Single-residue variants of a minibinder against a Colletotrichum EthD domain-containing protein

The target was an EthD domain-containing protein from Colletotrichum, represented by this sequence: MSYRMLIFLHRKEGLSHAEFKDHYENVHVPLTKELTGSLFPMLHSRRYIARSPDDGKPMVLAGAKGEDEADAVVEVAFKDEAAAQAFFAATNSGEAMERLKKDNEQFLNWEKLRILKISEVCETRGDS

The starting binder was a 64-residue minibinder: MSEAEEMLEHVDSLPMTDEIRELLKSMLREYIESGETPDTADGRYALTQIRLLYYAGVDAKLKQ

Predicted complex (target, then binder):
């Protein structure tokens, strides 16, 4: 059974949504992969929340509009618990920790970071 | 006891170098002394890293 988590990310104050996405896609994810090699998760899925063309705010399709919506929701999956721990250990070793912590400070509001562990994934797919 | 205080008790058993361990412990202690306020960026970083290592390790042992 895989080890999965959801990560709710908020962009650093002063960044546009486009700058946030550009940095995550072109700097942070490649850096993480370089530093962790084969320990990189088997899934790293970045879901960027759509922005309204009218006011640039998150497009809330139903429910109350919150001021504190995440800019991205990311799913990460590892083969198992041991693989996840090995990845976390690798990101906290020597030079890797220094580089990743510094890069996080370039684009994230760490104060608002939330990470939730997923216990089960249940899916129903429609026929096509 | 707060979760930050509980995590501080476990850091010595986690897989990390001594240098990183002492750095994270220092950051976490400062966070605890400040009253665990959200504006201590280093403290929240340290707590996050320690929690990720701890819970994955506990779950891995239970699976064995």
């Amino acid at each position: 059974m895989s080890y999965r988590m959801l990560i709710f990310l908020h962009r650093k104050e002063g960044l546009s949504h486009a700058e946030f996405k550009d940095h995550y896609e072109n700097v942070h994810v490649p850096l993480t992969k370089e530093l962790t090699g084969s320990l990189f998760p088997m899934l790293h899925s970045r879901r960027y929340i759509a922005r309204s063309p009218d006011d640039g705010k998150p497009m809330v399709l139903a429910g109350a509009k919150g001021e504190d919506e995440a800019d991205a929701v990311v799913e990460v999956a590892f083969k198992d618990e041991a693989a996840a721990q090995a990845f976390f250990a690798a990101t906290n070793s020597g030079e890797a920790m220094e580089r990743l912590k510094k890069d996080n400070e370039q684009f994230l509001n760490w104060e608002k970071l939330r990470i939730l562990k997923i216990s089960e994934v249940c899916e129903t797919r429609g026929d096509s | 006891m707060s979760e930050a205080e509980e995590m501080l008790e476990h850091v010595d058993s986690l897989p990390m170098t001594d240098e990183i361990r002492e750095l994270l412990k220092s950051m976490l202690r400062e966070y605890i002394e400040s009253g665990e306020t959200p504006d201590t960026a280093d403290g929240r970083y340290a707590l996050t890293q320690i929690r990720l290592l701890y819970y994955a390790g506990v779950d891995a042992k239970l699976k064995q």

The site was largely helical, running from Glu81 through Phe88, Asn92 and Lys101 to Trp110 and Glu111 of the target, with Ile115 and Lys117 on a strand. The binder met it mainly with its second and third helices. All structures and binding changes described here were computational predictions, not experimental observations. Each trial made one swap in the parent sequence, meaning the best design up to that point.

The first trial, Asp59Glu, lengthened a third-helix residue that lay against target Glu81 and formed a salt bridge with Lys117. Predicted affinity was retained, and the parent sequence stood. Glutamate kept both contacts but brought its charge near Glu81, so the extra reach apparently offered no net benefit.

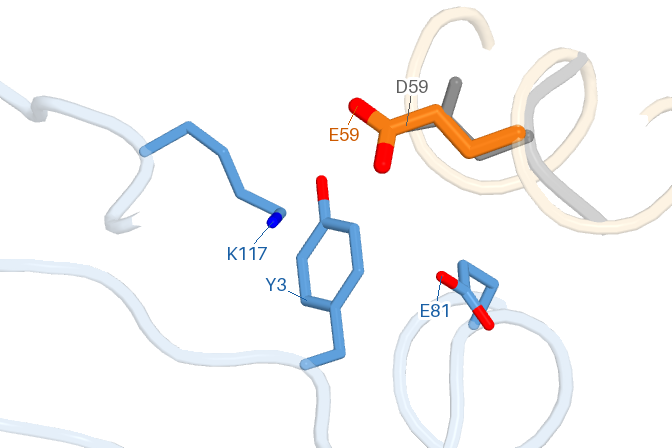
Asp59Glu, with the old side chain in gray, the new in orange, and target Tyr3, Glu81 and Lys117 in blue. Each close-up shows one of several predicted models, with close polar atoms joined by dashes; some don't hold up in repeat predictions, and the text doesn't count them.

Leu53Lys placed a charge on the third helix, where leucine touched target Phe88 and Ala89 and made a backbone hydrogen bond to Gln85. With the parent sequence as reference, computed affinity decreased sharply. No reliable binding pose emerged, probably because lysine was costly to bury against a nonpolar patch.

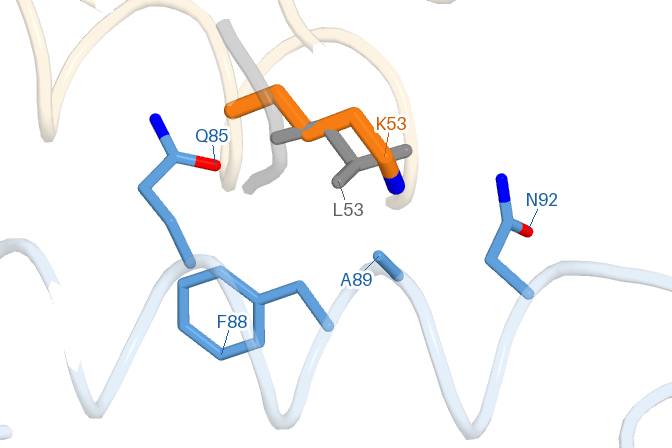
Leu53Lys beside target Gln85, Phe88, Ala89 and Asn92.

Leu23Trp enlarged a second-helix residue resting on target Met97. Binding was expected to decrease relative to the parent sequence. Tryptophan still touched Met97, and additions elsewhere included a salt bridge from binder Arg44 to target Glu111, so the contacts did not explain the loss.

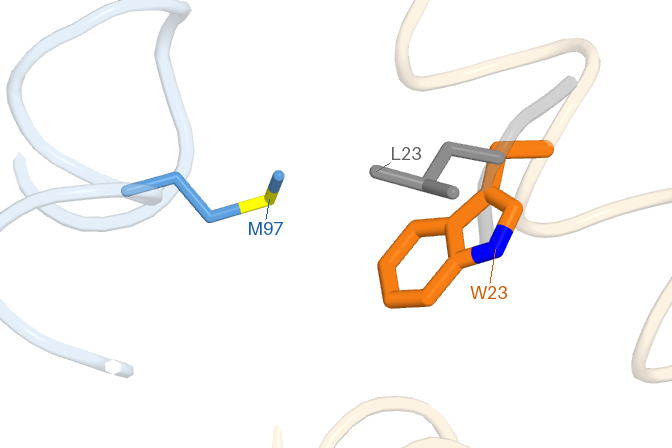
Leu23Trp beside target Met97.

Ala41Val altered a third-helix residue that only grazed target Trp110. The swap had no appreciable predicted effect and was not kept. Valine reached target Glu111, a contact perhaps too peripheral to matter.

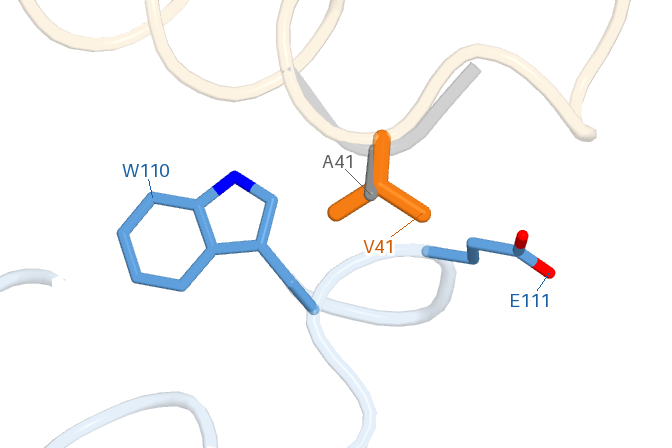
Ala41Val with target Trp110 and Glu111.

Gly57Asn added a side chain where the third helix brushed target Gln85. Modelled in complex, the variant was seemingly a stronger binder, and it became the parent sequence. Asparagine hardly engaged Gln85 either, but replacing a flexible glycine may have steadied the helix. Contacts also shifted elsewhere: binder Ile20 exchanged target Asn92 and Met97 for Gln85, Leu23 gained target Ala89, Met27 gained target Asn92, and Pro15 left Gln85.

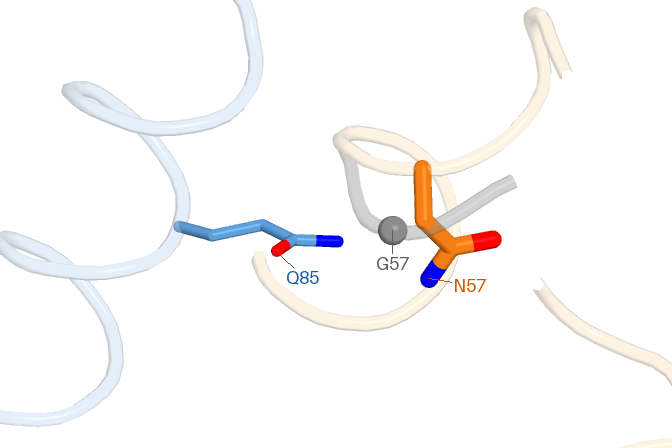
Gly57Asn near target Gln85.

Ala41Pro replaced an alanine now in marginal contact with target Glu111. Set against the parent sequence, predicted affinity came out even, and alanine stayed. Proline leaned on Glu111 and was probably tolerated because it sat near the start of the helix.

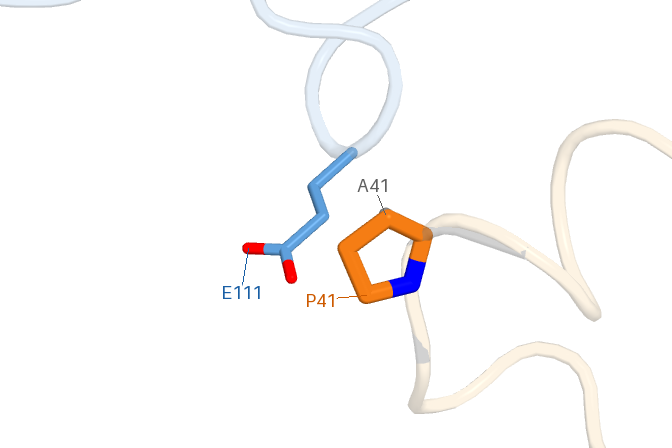
Ala41Pro near target Glu111.

Gln49His changed a third-helix residue that lay against target Asn92 and hydrogen-bonded to it. Predicted affinity was greatly diminished versus the parent sequence. Histidine touched target Asn92 and Trp110 but lacked the hydrogen bond, suggesting that a rigid ring could not reproduce the reach and geometry of the amide.

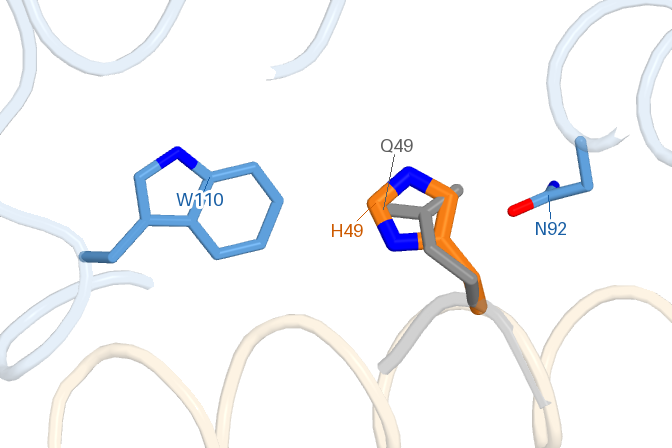
Gln49His with target Asn92 and Trp110.

Asp42Glu extended a third-helix acid that paired with target Lys101 while lying near the like charge of Glu105. Computed affinity was maintained, and the parent sequence stood. The salt bridge and the nearby like charge both persisted, presumably leaving their balance unaltered.

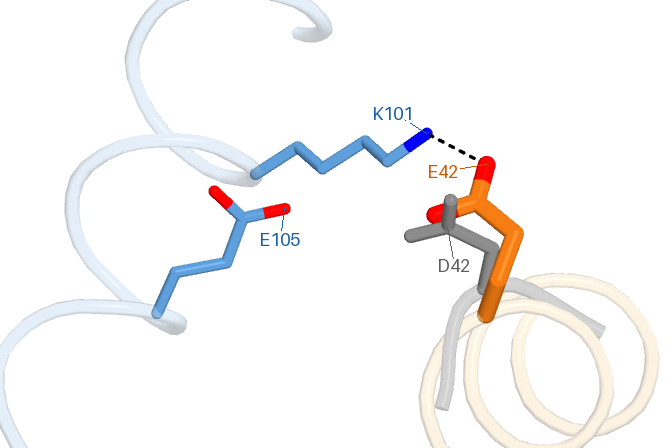
Asp42Glu with target Lys101 and Glu105.

Tyr55Arg replaced a third-helix aromatic that scarcely reached target Tyr3. Binding was expected to fall far below that of the parent sequence, and the binder could not be placed with confidence. So faint a contact did not account for this; the tyrosine may have supported the binder's own structure.

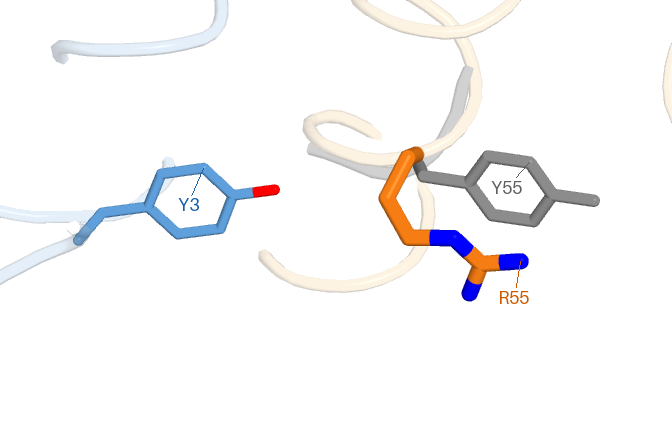
Tyr55Arg near target Tyr3.

Leu53Tyr introduced a ring where leucine now nestled against target Gln85, Phe88 and Ala89. The prediction was strongly unfavorable. No dependable pose was obtained, suggesting that tyrosine was too bulky or too polar for this space.

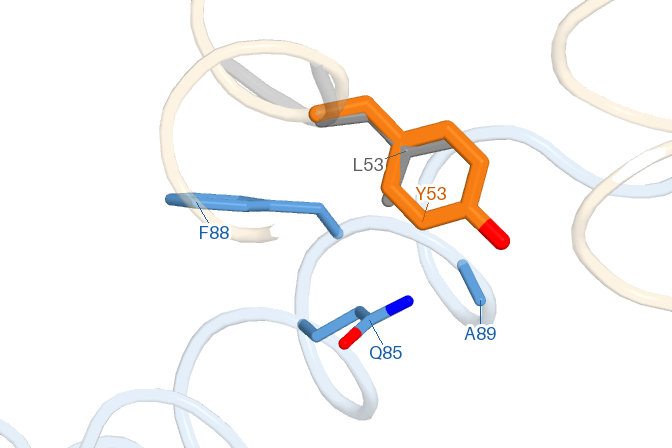
Leu53Tyr beside target Gln85, Phe88 and Ala89.

Tyr55Leu put an aliphatic side chain in place of the tyrosine that skimmed target Tyr3. The modelled variant appeared a much weaker binder than the parent sequence. Leucine held no consistent target contact, although binder Asn57 settled against target Gln85. Together with the arginine result, this hinted that the position needed tyrosine's ring or hydroxyl, beyond mere hydrophobicity.

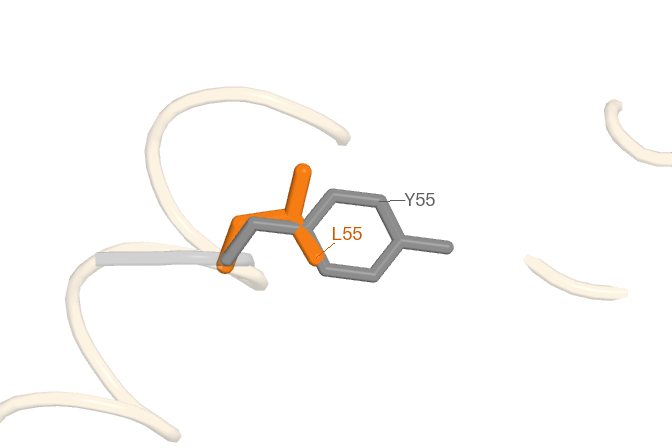
Tyr55Leu, with no target residue close enough to be drawn.

Leu53Ile moved the branch point of the side chain facing target Gln85, Phe88 and Ala89. Its predicted affinity came out ahead, and the swap joined Asn57 in the parent sequence. Ile53 touched Phe88 and Ala89 and made a backbone hydrogen bond to Gln85, while binder Arg44 lost its bond to the backbone of target Glu111. Isoleucine probably fitted better while preserving leucine's size and nonpolar character.

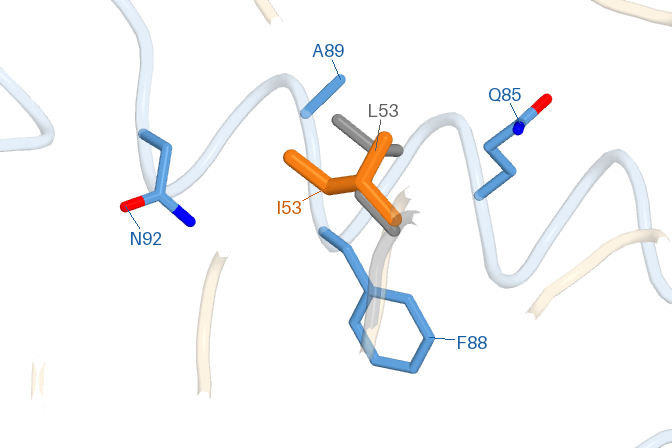
Leu53Ile beside target Gln85, Phe88, Ala89 and Asn92.

Ile53Trp then set a much larger side chain where isoleucine met target Gln85, Phe88 and Ala89. Computed affinity was severely diminished, and no credible pose remained. As with tyrosine, the likely cause was a ring too large for the space.

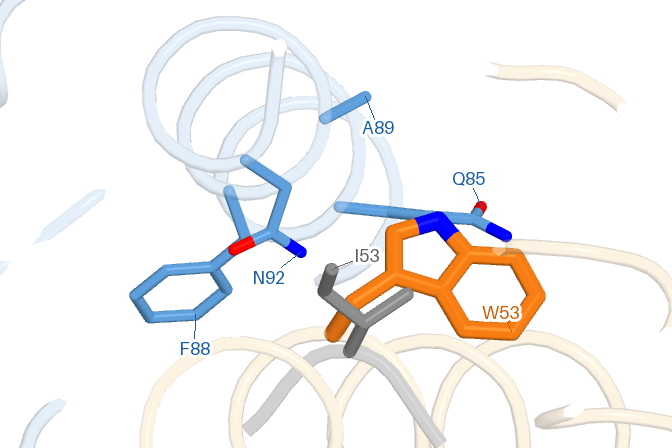
Ile53Trp beside target Gln85, Phe88, Ala89 and Asn92.

Leu23Trp was tried again, with the leucine now lying on target Ala89 and Asn92. Relative to the parent sequence, predicted affinity decreased steeply. Tryptophan instead met target Met97 and Lys101, binder Ile20 moved from target Gln85 and Ala89 to Asn92 and Met97, and binder Met27 left Asn92. The indole seemed to push the second helix out of position.

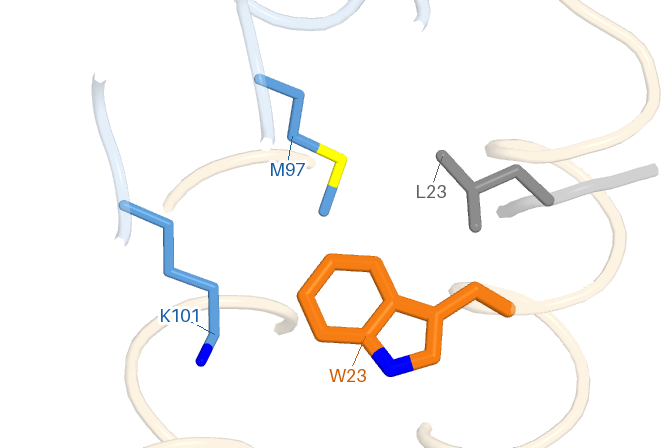
Leu23Trp with target Met97 and Lys101, the old binder laid onto the new pose.

Ile20Met changed a second-helix residue seated on target Gln85 and Ala89. Binding was expected to drop far below that of the parent sequence. Methionine kept only Gln85, and despite gains elsewhere, binder Ile53 lost its Ala89 contact and its backbone hydrogen bond. A flexible, unbranched chain may have covered this surface less well.

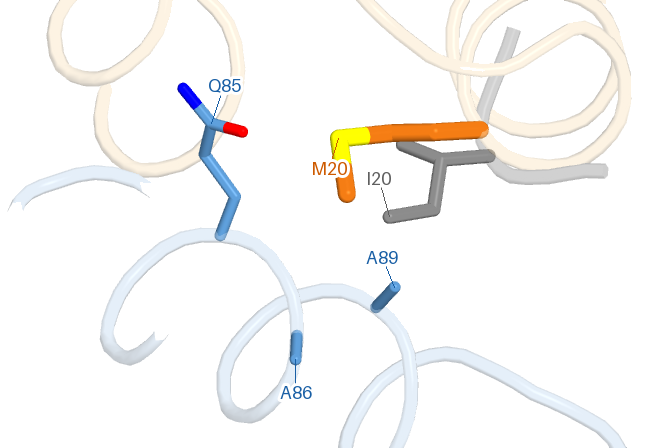
Ile20Met with target Gln85, Ala86 and Ala89.

Asn57Ala removed an amide that by then hydrogen-bonded to target Gln85. The swap was predicted to be favorable and entered the parent sequence. Alanine merely brushed Gln85, but binder Leu52 gained target Met5, Ala56 traded target Phe88 for Tyr3, and Arg44 regained the backbone of target Glu111. Binder Ile53 lost its hold on Gln85 and Ala89. The ranking of alanine over asparagine over glycine matched their helix propensities, suggesting that helix stability mattered more here than the hydrogen bond.

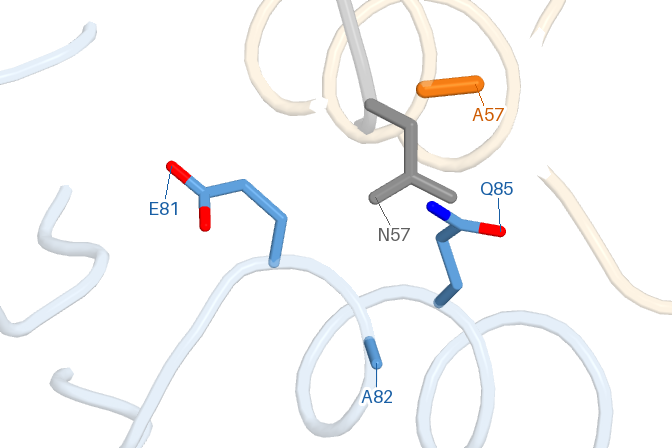
Asn57Ala with target Glu81, Ala82 and Gln85.

Ala56Leu enlarged the third-helix residue resting on target Tyr3. In the modelled complex, the variant seemed a weaker binder than the parent sequence. Leucine reached target Tyr3, Met5, Ala84, Gln85 and Phe88, but binder Tyr45 lost target Asn104, and Arg44 exchanged its bond to the target Glu111 backbone for a salt bridge. The added bulk may have altered the seating of the whole helix.

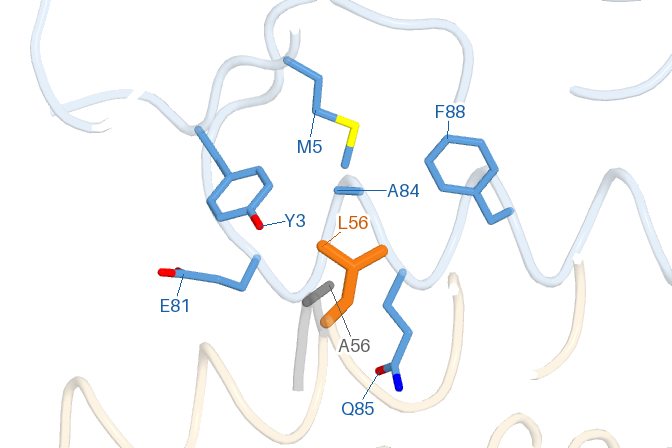
Ala56Leu among target Tyr3, Met5, Ala84, Gln85 and Phe88.

Ala41Leu enlarged the residue at the fringe of target Trp110 and Glu111. Predicted affinity came out level with the parent sequence, which was kept. Leucine remained on the fringe and binder Leu52 lost target Met5; as with valine and proline, position 41 appeared to contribute little.

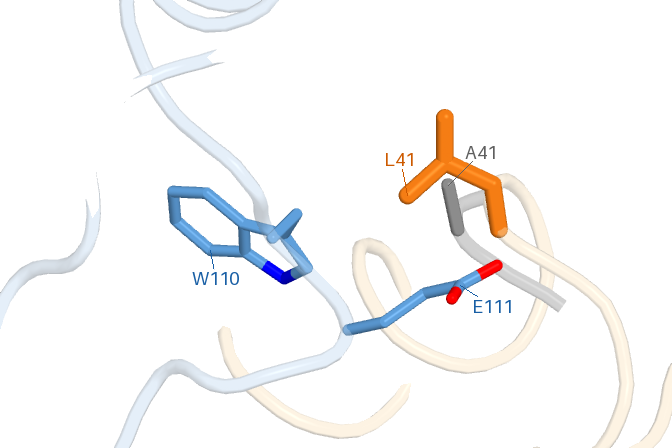
Ala41Leu with target Trp110 and Glu111.

The best design overall carried Leu53Ile and Gly57Ala, the latter by way of asparagine. It had a confidently modelled interface and was predicted to bind far better than the start. Its sequence was: MSEAEEMLEHVDSLPMTDEIRELLKSMLREYIESGETPDTADGRYALTQIRLIYYAAVDAKLKQ

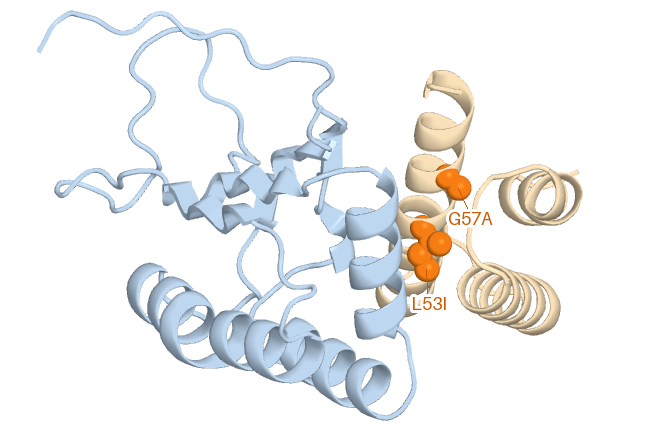
The final complex, with the target in pale blue, the binder in pale orange, and the side chains that differ from the start as orange spheres.

Overall, the predictions favored an interface carried by the binder's third helix. At its nonpolar center, Leu52 lay on target Met5, Phe88 and Ile115, and position 53 needed a medium aliphatic side chain against Phe88, preferably isoleucine. Binder Tyr45 and Thr48 covered target Trp110, while Gln49 supplied an amide for target Asn92. Small, helix-forming alanines were preferred at 56 and 57, tyrosine at 55, and the branched Ile20 and Leu23 where the second helix met target Ala89. Charged residues flanked this center, with binder Asp42, Asp59 and Lys63 pairing with target Lys101, Lys117 and Glu81 respectively, and Arg44 bonding to the backbone of target Glu111.

Lengthening either acid or varying position 41 made little predicted difference. The predictions disfavored lysine or aromatic rings at 53, extra bulk at 23 or 56, methionine at 20, histidine at 49, and arginine or leucine at 55, even where such swaps added contacts.